A minibinder against a bacterial MmcQ/YjbR family DNA-binding protein

The surface that the binder covers lies near the amino terminus of the target, a bacterial MmcQ/YjbR family DNA-binding protein. It spans helical segments, a neighbouring strand and their loops, and presents both nonpolar and charged side chains to two helices of the binder.

Target sequence: MDLILSFVADHLSWLWRGGRFQITDSRADRSNGGDGLLVVESEGLRIRFTCDRRQLMADVQPVQDPGDWYSIDLLRRLWTGRPESSALLDASYARFLQLHLDEIEDLLAGEGWPAARARLRELRVQRSKELFG

Starting binder sequence: MKAELRERAEELFLRLLSAAMRNPGMSEKFHRLIFKFRDFIRDIDDEDDEEVEEKLRRLDEEVEALIEAARRR

Predicted complex (target, then binder):
């Protein structure tokens, strides 16, 4: 949990400054590694922060479709068309979320979501082929 | 003892963050306290248990005072 909370404080101040998000889930796994989970939710968007073996990850989910989570690297790849070298949450991913937050929420909450979902699933398959051959 | 103090600190930090999200009109005061708490968490293993516990007690008081101030708006 400490890595999640420190990252939020350092890079994600927009989560609490706009009145847009609320915490809807949190778990701290008892370990020296500070593993855990934090979920924040706006009207149309959920963002999940996880720490596992001190590796920070972020995933997004539409409020309208809670069936699956999509990692931040797939989301940025959807926007840029370029493969990502890492799925580990960092300052550049935080800036991406901040810059495109309204567009991301509109996509996930809007009528275009089924097409975006299909594309995200295609990118997930493509990433798997790139990682494992 | 450090594991227990860390757990209490993380719970208090989550309460602070949740309160900040509920009170965007006070975001500067919450922002300052969040950063102070982040610095405390970063250094928690480098200080002895007695110093950590005292800092946590003072932070708890600051968090409760800020939450109470937010309720009175």
């Amino acid at each position: 949990m400490d890595l999640i909370l420190s990252f939020v404080a350092d890079h994600l101040s927009w989560l609490w400054r706009g009145g847009r998000f609320q915490i809807t889930d949190s778990r701290a796994d008892r370990s020296n590694g500070g593993d855990g989970l934090l979920v924040v939710e706006s009207e149309g968007l959920r963002i999940r922060f996880t720490c596992d073996r001190r590796q920070l990850m972020a995933d997004v989910q539409p409020v309208q479709d809670p069936g699956d989570w999509y990692s931040i690297d797939l989301l940025r790849r959807l926007w840029t068309g370029r493969p990502e070298s890492s799925a580990l949450l960092d300052a550049s991913y935080a800036r991406f979320l901040q810059l495109h937050l309204d567009e991301i929420e509109d996509l996930l909450a809007g009528e275009g979501w089924p097409a975006a979902r299909a594309r995200l699933r295609e990118l997930r398959v493509q990433r798997s082929k790139e990682l494992f051959g | 003892m450090k594991a227990e103090l860390r757990e209490r600190a993380e719970e208090l930090f989550l309460r602070l963050l949740s309160a900040a999200m509920r009170n965007p009109g006070m975001s500067e005061k919450f922002h300052r306290l969040i950063f102070k708490f982040r610095d405390f968490i970063r250094d928690i293993d480098d200080e002895d248990d007695e110093e950590v516990e005292e800092k946590l007690r003072r932070l708890d008081e600051e968090v409760e005072a800020l939450i109470e101030a937010a309720r009175r708006r």

All structures and binding outcomes described here come from computation, with none measured by experiment. Each variant is made from the incumbent, the best design so far, and compared with it. Changes are carried forward only when a variant is superior. Residues belong to the binder unless assigned to the target.

The first variant combines p.Met21Lys and p.Lys36Glu. Met21, in the first helix, nestles among target Leu15, Trp16, Phe21, Gln22 and Ile23, with a backbone hydrogen bond to that glutamine; Lys36, in the second, makes no lasting contact. The variant is far inferior by the score. It has no reliable docked position, plausibly because a charge enters a largely nonpolar pocket.

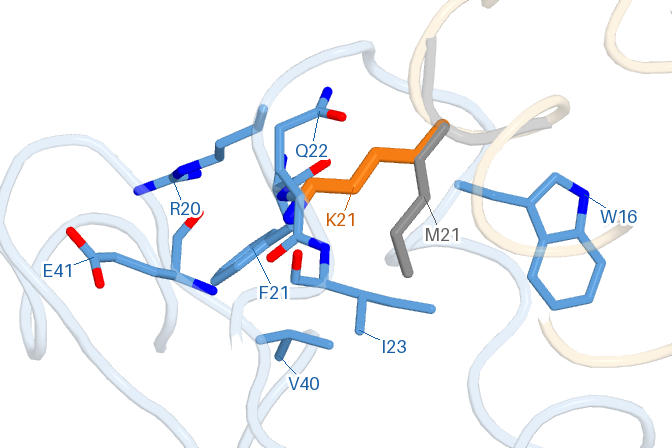
The p.Met21Lys change, laid onto the earlier design's pose near target Trp16, Phe21 and Ile23, with the old side chain gray, the new one orange and target residues blue. Dashes in these pictures mark polar contacts in a single prediction; some don't hold up in repeat predictions, and the text doesn't count them.

Next come p.Leu14Tyr and p.Arg38Trp. Leu14, in the first helix, rests on target Leu5 and Ser26, while Arg38, in the second, touches target Ser6 and Ala9 and forms a salt bridge with target Asp10. By the score, this pair is greatly inferior. No dependable complex emerges; added bulk, the forfeited salt bridge or both may be responsible.

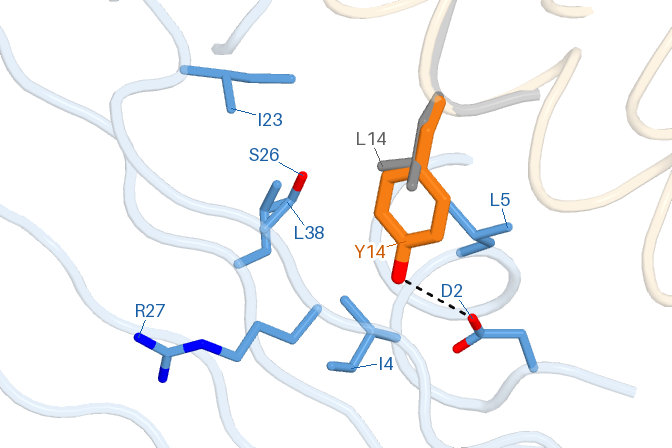
The p.Leu14Tyr change beside target Leu5, Ile23 and Ser26.

The changes p.Met21Ser and p.Ile34Ala alter the pocket methionine and a second-helix residue lying against target Ala9 and Trp16. The result is far inferior. The binder cannot be placed with confidence, probably because both shorter side chains offer less nonpolar surface to bury.

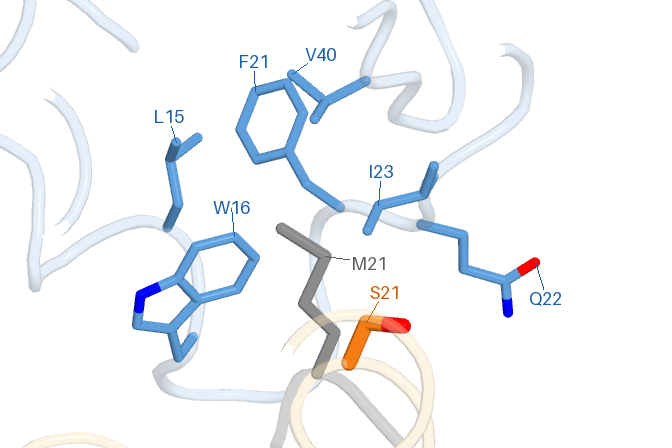
The p.Met21Ser change among target Leu15, Trp16, Phe21 and Ile23.

Flanking the methionine, p.Ala20Leu replaces an alanine against target Trp16, and p.Arg22Leu an arginine that grazes target Gln22. The score rates this variant inferior. Leu22 settles against target Gln22, but Leu20 hardly meets the tryptophan, Met21 loses its backbone hydrogen bond, and Leu17 leaves target Ile23. The leucines may nudge this end of the helix out of register.

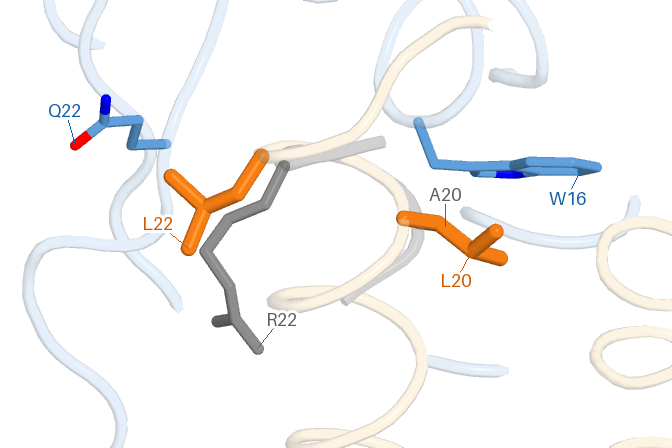
The p.Ala20Leu and p.Arg22Leu changes with target Trp16 and Gln22.

Another variant pairs p.Leu14Tyr, over target Leu5 and Ser26, with p.Pro24Ala, at a loop residue touching target Gly19. It proves much inferior. Tyr14 reaches target Ile23 and hydrogen-bonds to target Ser26 but abandons target Leu5, while Ala24 only brushes the target loop. Met21 trades target Phe21 for Val40, suggesting a shift in packing that the new bond cannot repay.

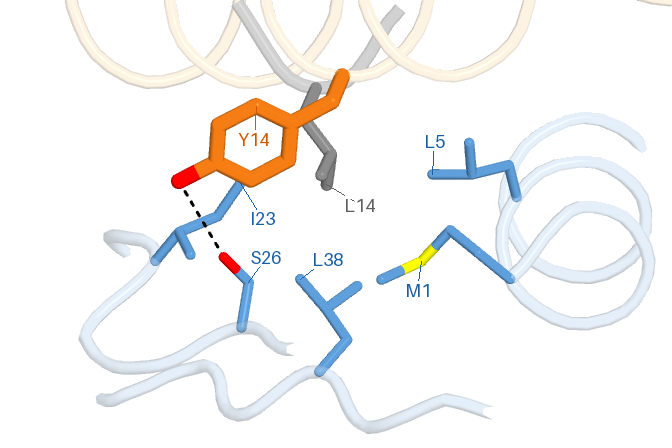
The p.Leu14Tyr change near target Met1, Leu5, Ile23 and Ser26.

The pocket change p.Met21Lys returns with p.Glu28Asp, which shortens a second-helix residue salt-bridged to target Arg17. This combination is far inferior by the score and yields no trustworthy placement. The lysine, shared with the first variant, is the likelier cause, though it is never tested alone.

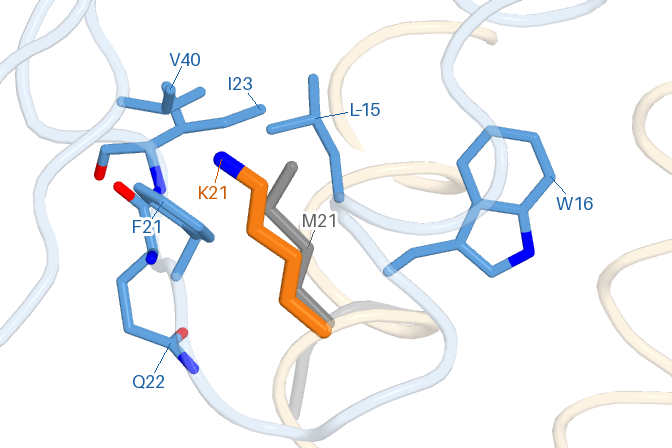
The p.Met21Lys change, laid onto the earlier design's pose near target Leu15, Trp16 and Phe21.

Earlier in the first helix lie p.Glu10Gln and p.Phe13Met. Both original residues touch target Leu5; Glu10 also meets target Met1 and hydrogen-bonds to the backbone of target Asp2, close to its negative side chain. The variant is superior by the score and becomes the incumbent. Gln10 hydrogen-bonds to target Asp2 and the backbone of target Gly33, and Met13 keeps the leucine contact. Arg6 and Ile41 close in on target Asp2, although Leu17 leaves target Ile23. Relief of charge repulsion is a likely reason, but the methionine's share cannot be separated.

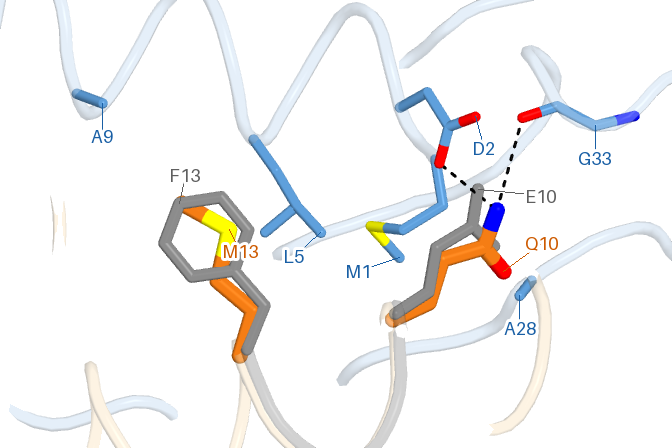
The p.Glu10Gln and p.Phe13Met changes with target Met1, Asp2, Leu5 and Gly33.

On this background, p.Gln10Phe replaces the hydrogen-bonding glutamine, and p.Arg22Lys the arginine skimming target Gln22. The score is essentially unchanged, so the incumbent stays. Phe10 covers target Met1, Asp2 and Leu5 without hydrogen bonds, Lys22 remains peripheral, and Arg6 loses its salt bridge to target Asp2. Aromatic packing may offset the polar losses.

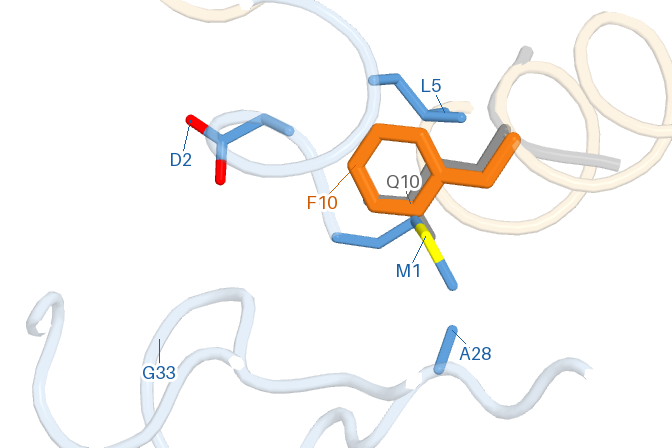
The p.Gln10Phe change beside target Met1, Asp2 and Leu5.

Both p.Ala20Val and p.His31Glu alter residues resting on target Trp16, one from each helix. By the score, the variant is about level with the incumbent. Both new residues keep that contact, and Glu31 adds a hydrogen bond to it and a salt bridge to target Arg17. Losses elsewhere, including Leu17 against target Val8, may cancel these gains.

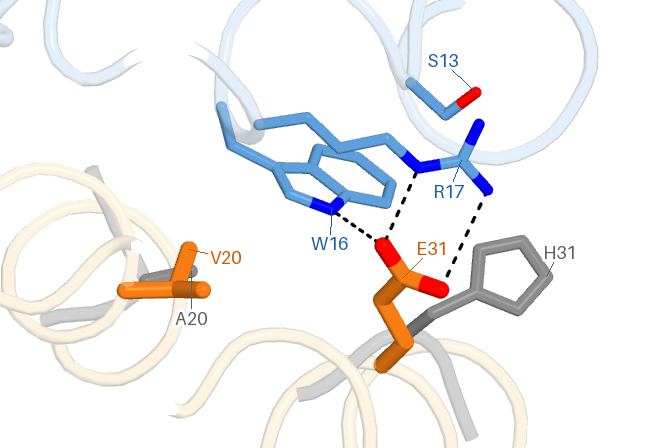
The p.His31Glu and p.Ala20Val changes with target Trp16 and Arg17.

With p.Gln10Met and p.Ala20Met, methionines replace the glutamine bonded to target Asp2 and the alanine against target Trp16. The outcome is greatly inferior, with no convincing bound arrangement. Since position 10 has accommodated nonpolar phenylalanine, crowding at position 20 is the more plausible explanation.

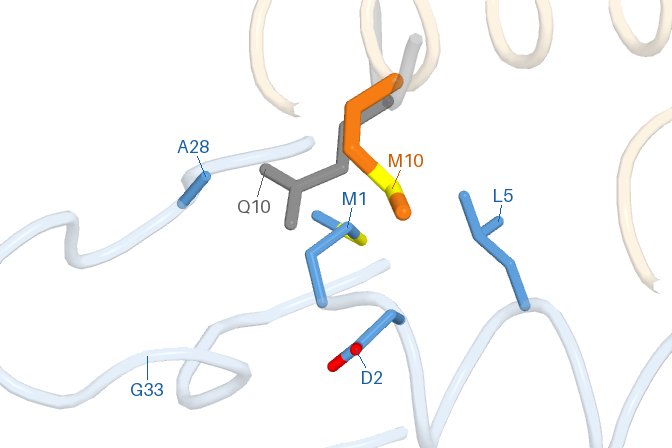
The p.Gln10Met change near target Met1, Asp2, Leu5 and Gly33.

The pair p.Glu7Arg and p.Ile41Lys alters a first-helix glutamate salt-bridged to target Arg30 and a second-helix isoleucine touching target Asp2. It is far inferior by the score. Lys41 gains a salt bridge with target Asp2, but Arg7 now brings positive charge close to target Arg30. Turning that attraction into repulsion probably outweighs the gain.

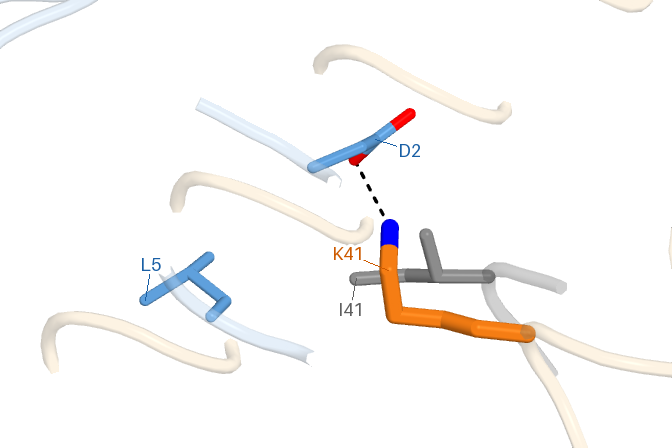
The p.Ile41Lys change with target Asp2 and Leu5.

Here p.Leu14Tyr accompanies p.Ile34Ser. In the incumbent, Leu14 contacts target Met1, Leu5 and Ser26, and Ile34 contacts target Ala9 and Trp16. The score finds the variant much inferior, and its placement is uncertain. Serine gives up nonpolar surface, while tyrosine has now fared poorly with three different partners, which suggests that its ring fits badly.

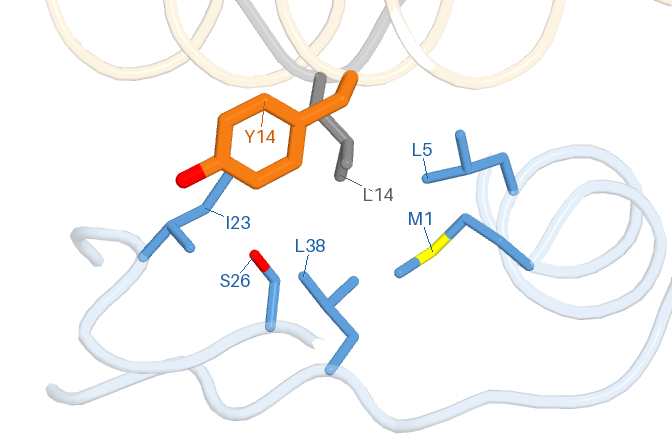
The p.Leu14Tyr change among target Met1, Leu5, Ser26 and Leu38.

The changes p.Gln10Lys and p.Arg22Ser revisit the glutamine bonded to target Asp2 and Gly33 and the arginine at the edge of target Gln22. Together they are far inferior. Ser22 hydrogen-bonds to target Gln22, but Lys10 forms neither a hydrogen bond nor a salt bridge with target Asp2. Leu17, Ile34 and Ile41 each lose a contact, so looser packing may be the cost.

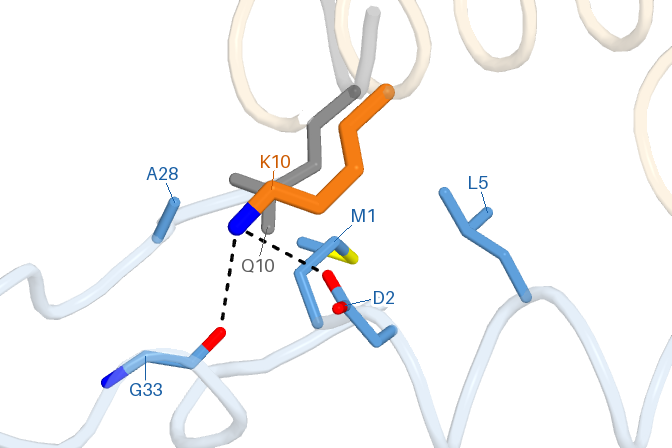
The p.Gln10Lys change beside target Met1, Asp2, Leu5 and Gly33.

In the next variant, p.Gln10Asn shortens the same glutamine, and p.Leu14Gln puts an amide where leucine meets target Met1, Leu5 and Ser26. By the score it is greatly inferior. Asn10 makes neither of the former hydrogen bonds, perhaps for lack of reach. Gln14 bonds to target Ser26, but burying its polar group beside nonpolar residues is probably costly.

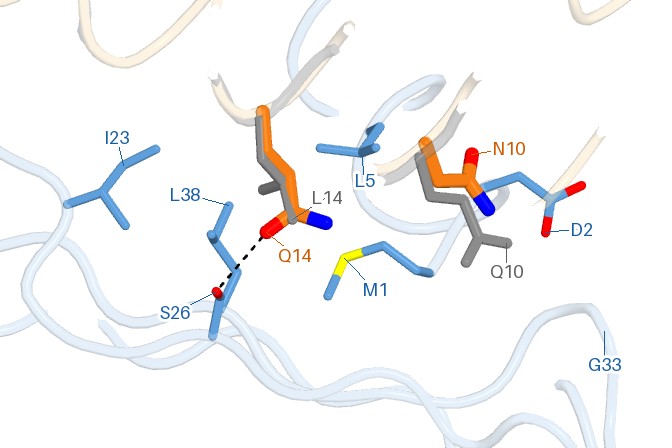
The p.Gln10Asn and p.Leu14Gln changes with target Met1, Asp2, Leu5 and Ser26.

The combination of p.Leu14Ile and p.His31Thr replaces that leucine with its isomer and the histidine on target Trp16 with a small hydroxyl-bearing residue. It is superior by the score, and both changes pass into the incumbent. Ile14 retains the leucine's partners, while Thr31 touches and hydrogen-bonds to target Trp16 and Arg17. Phe35 also reaches the tryptophan, though Gln10 releases target Gly33 and Ile34 leaves target Ala9. The threonine's bonds offer a reasonable explanation, but a better isoleucine fit may contribute.

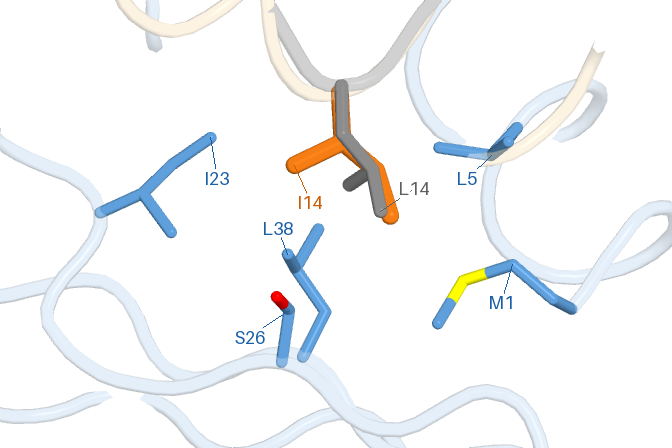
The p.Leu14Ile change against target Met1, Leu5 and Ser26.

Charge is conserved in p.Glu28Asp and p.Arg38Lys. Glu28 now has no persistent partner, whereas Arg38 touches target Ala9 and pairs with target Asp10. The score hardly moves, and neither change is kept. Lys38 preserves the salt bridge and Asp28 forms one with target Arg17, while Phe35 leaves target Trp16. Either positive side chain seems adequate at position 38.

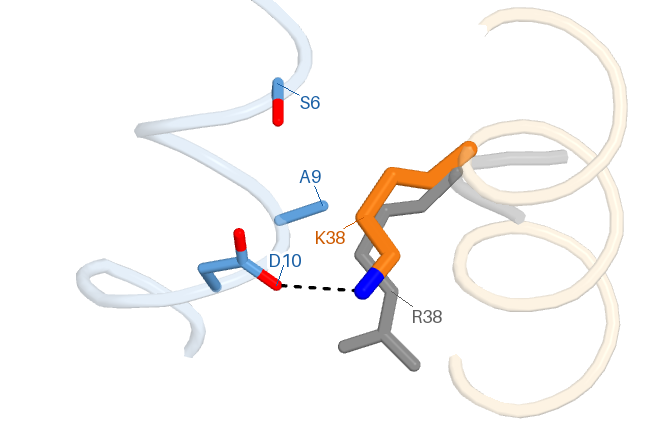
The p.Arg38Lys change with target Ser6, Ala9 and Asp10.

A further variant joins p.Leu17Ile, at a first-helix residue against target Val8 and Trp16, with p.Arg38Glu, at the partner of target Asp10. It is far inferior by the score. Ile17 exchanges its contacts for target Ile23, and Glu38 sets one negative charge beside another. Both repulsion and displaced packing probably matter.

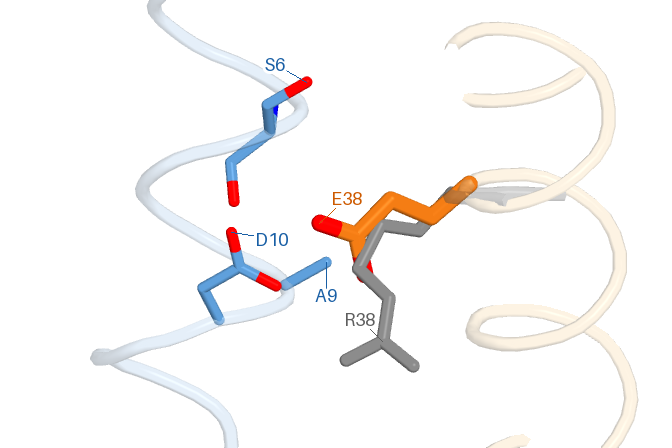
The p.Arg38Glu change with target Ser6, Ala9 and Asp10.

The change p.Ala20Gly removes the methyl group touching target Trp16, while p.Glu28Asp shortens the unpartnered glutamate. Variant and incumbent are roughly equivalent by the score, so the incumbent remains. Gly20 scarcely reaches the tryptophan, and Asp28 again pairs with target Arg17. The effects may cancel, or both may be small.

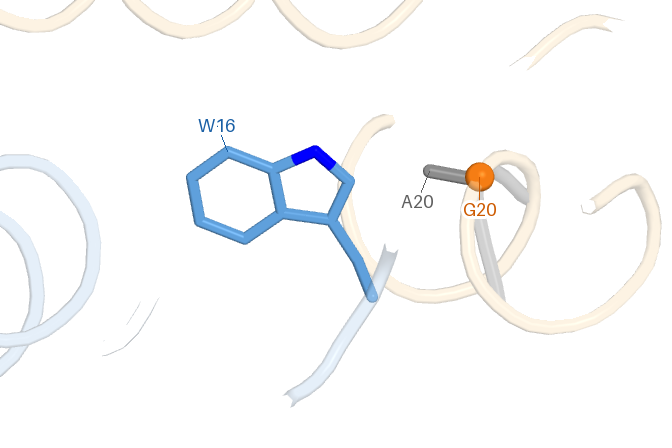
The p.Ala20Gly change beside target Trp16.

The best design overall carries p.Glu10Gln, p.Phe13Met, p.Leu14Ile and p.His31Thr. It is far superior to the starting binder by the score, and its interface is predicted with confidence.

Final binder sequence: MKAELRERAQELMIRLLSAAMRNPGMSEKFTRLIFKFRDFIRDIDDEDDEEVEEKLRRLDEEVEALIEAARRR

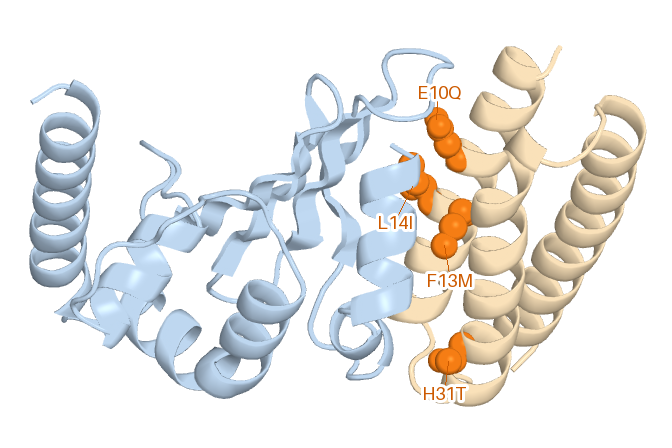
The whole final complex, with the target pale blue, the binder pale orange and side chains that differ from the start as orange spheres.

The predictions favor a nonpolar core along the binder's first helix: Met13 and Ile14 on target Leu5, Leu17 on target Val8 and Trp16, and Met21 in the pocket between target Trp16, Phe21 and Ile23. Around that tryptophan they favor a small residue at position 20, nonpolar Ile34 and Phe35, and a compact hydrogen-bonding threonine at 31. At the margins they favor neutral glutamine at 10 beside target Asp2, with phenylalanine tolerated, arginine or lysine at 38 opposite target Asp10, and retention of glutamate at 7 near target Arg30.

Because the changes come in pairs, these individual preferences are inferences. The predictions disfavor variants with lysine or serine at 21, tyrosine or glutamine at 14, leucine or methionine at 20, a truncated side chain at 34, or reversed charge at 7 or 38. An added hydrogen bond or salt bridge does not reliably improve predicted binding when packing is lost elsewhere.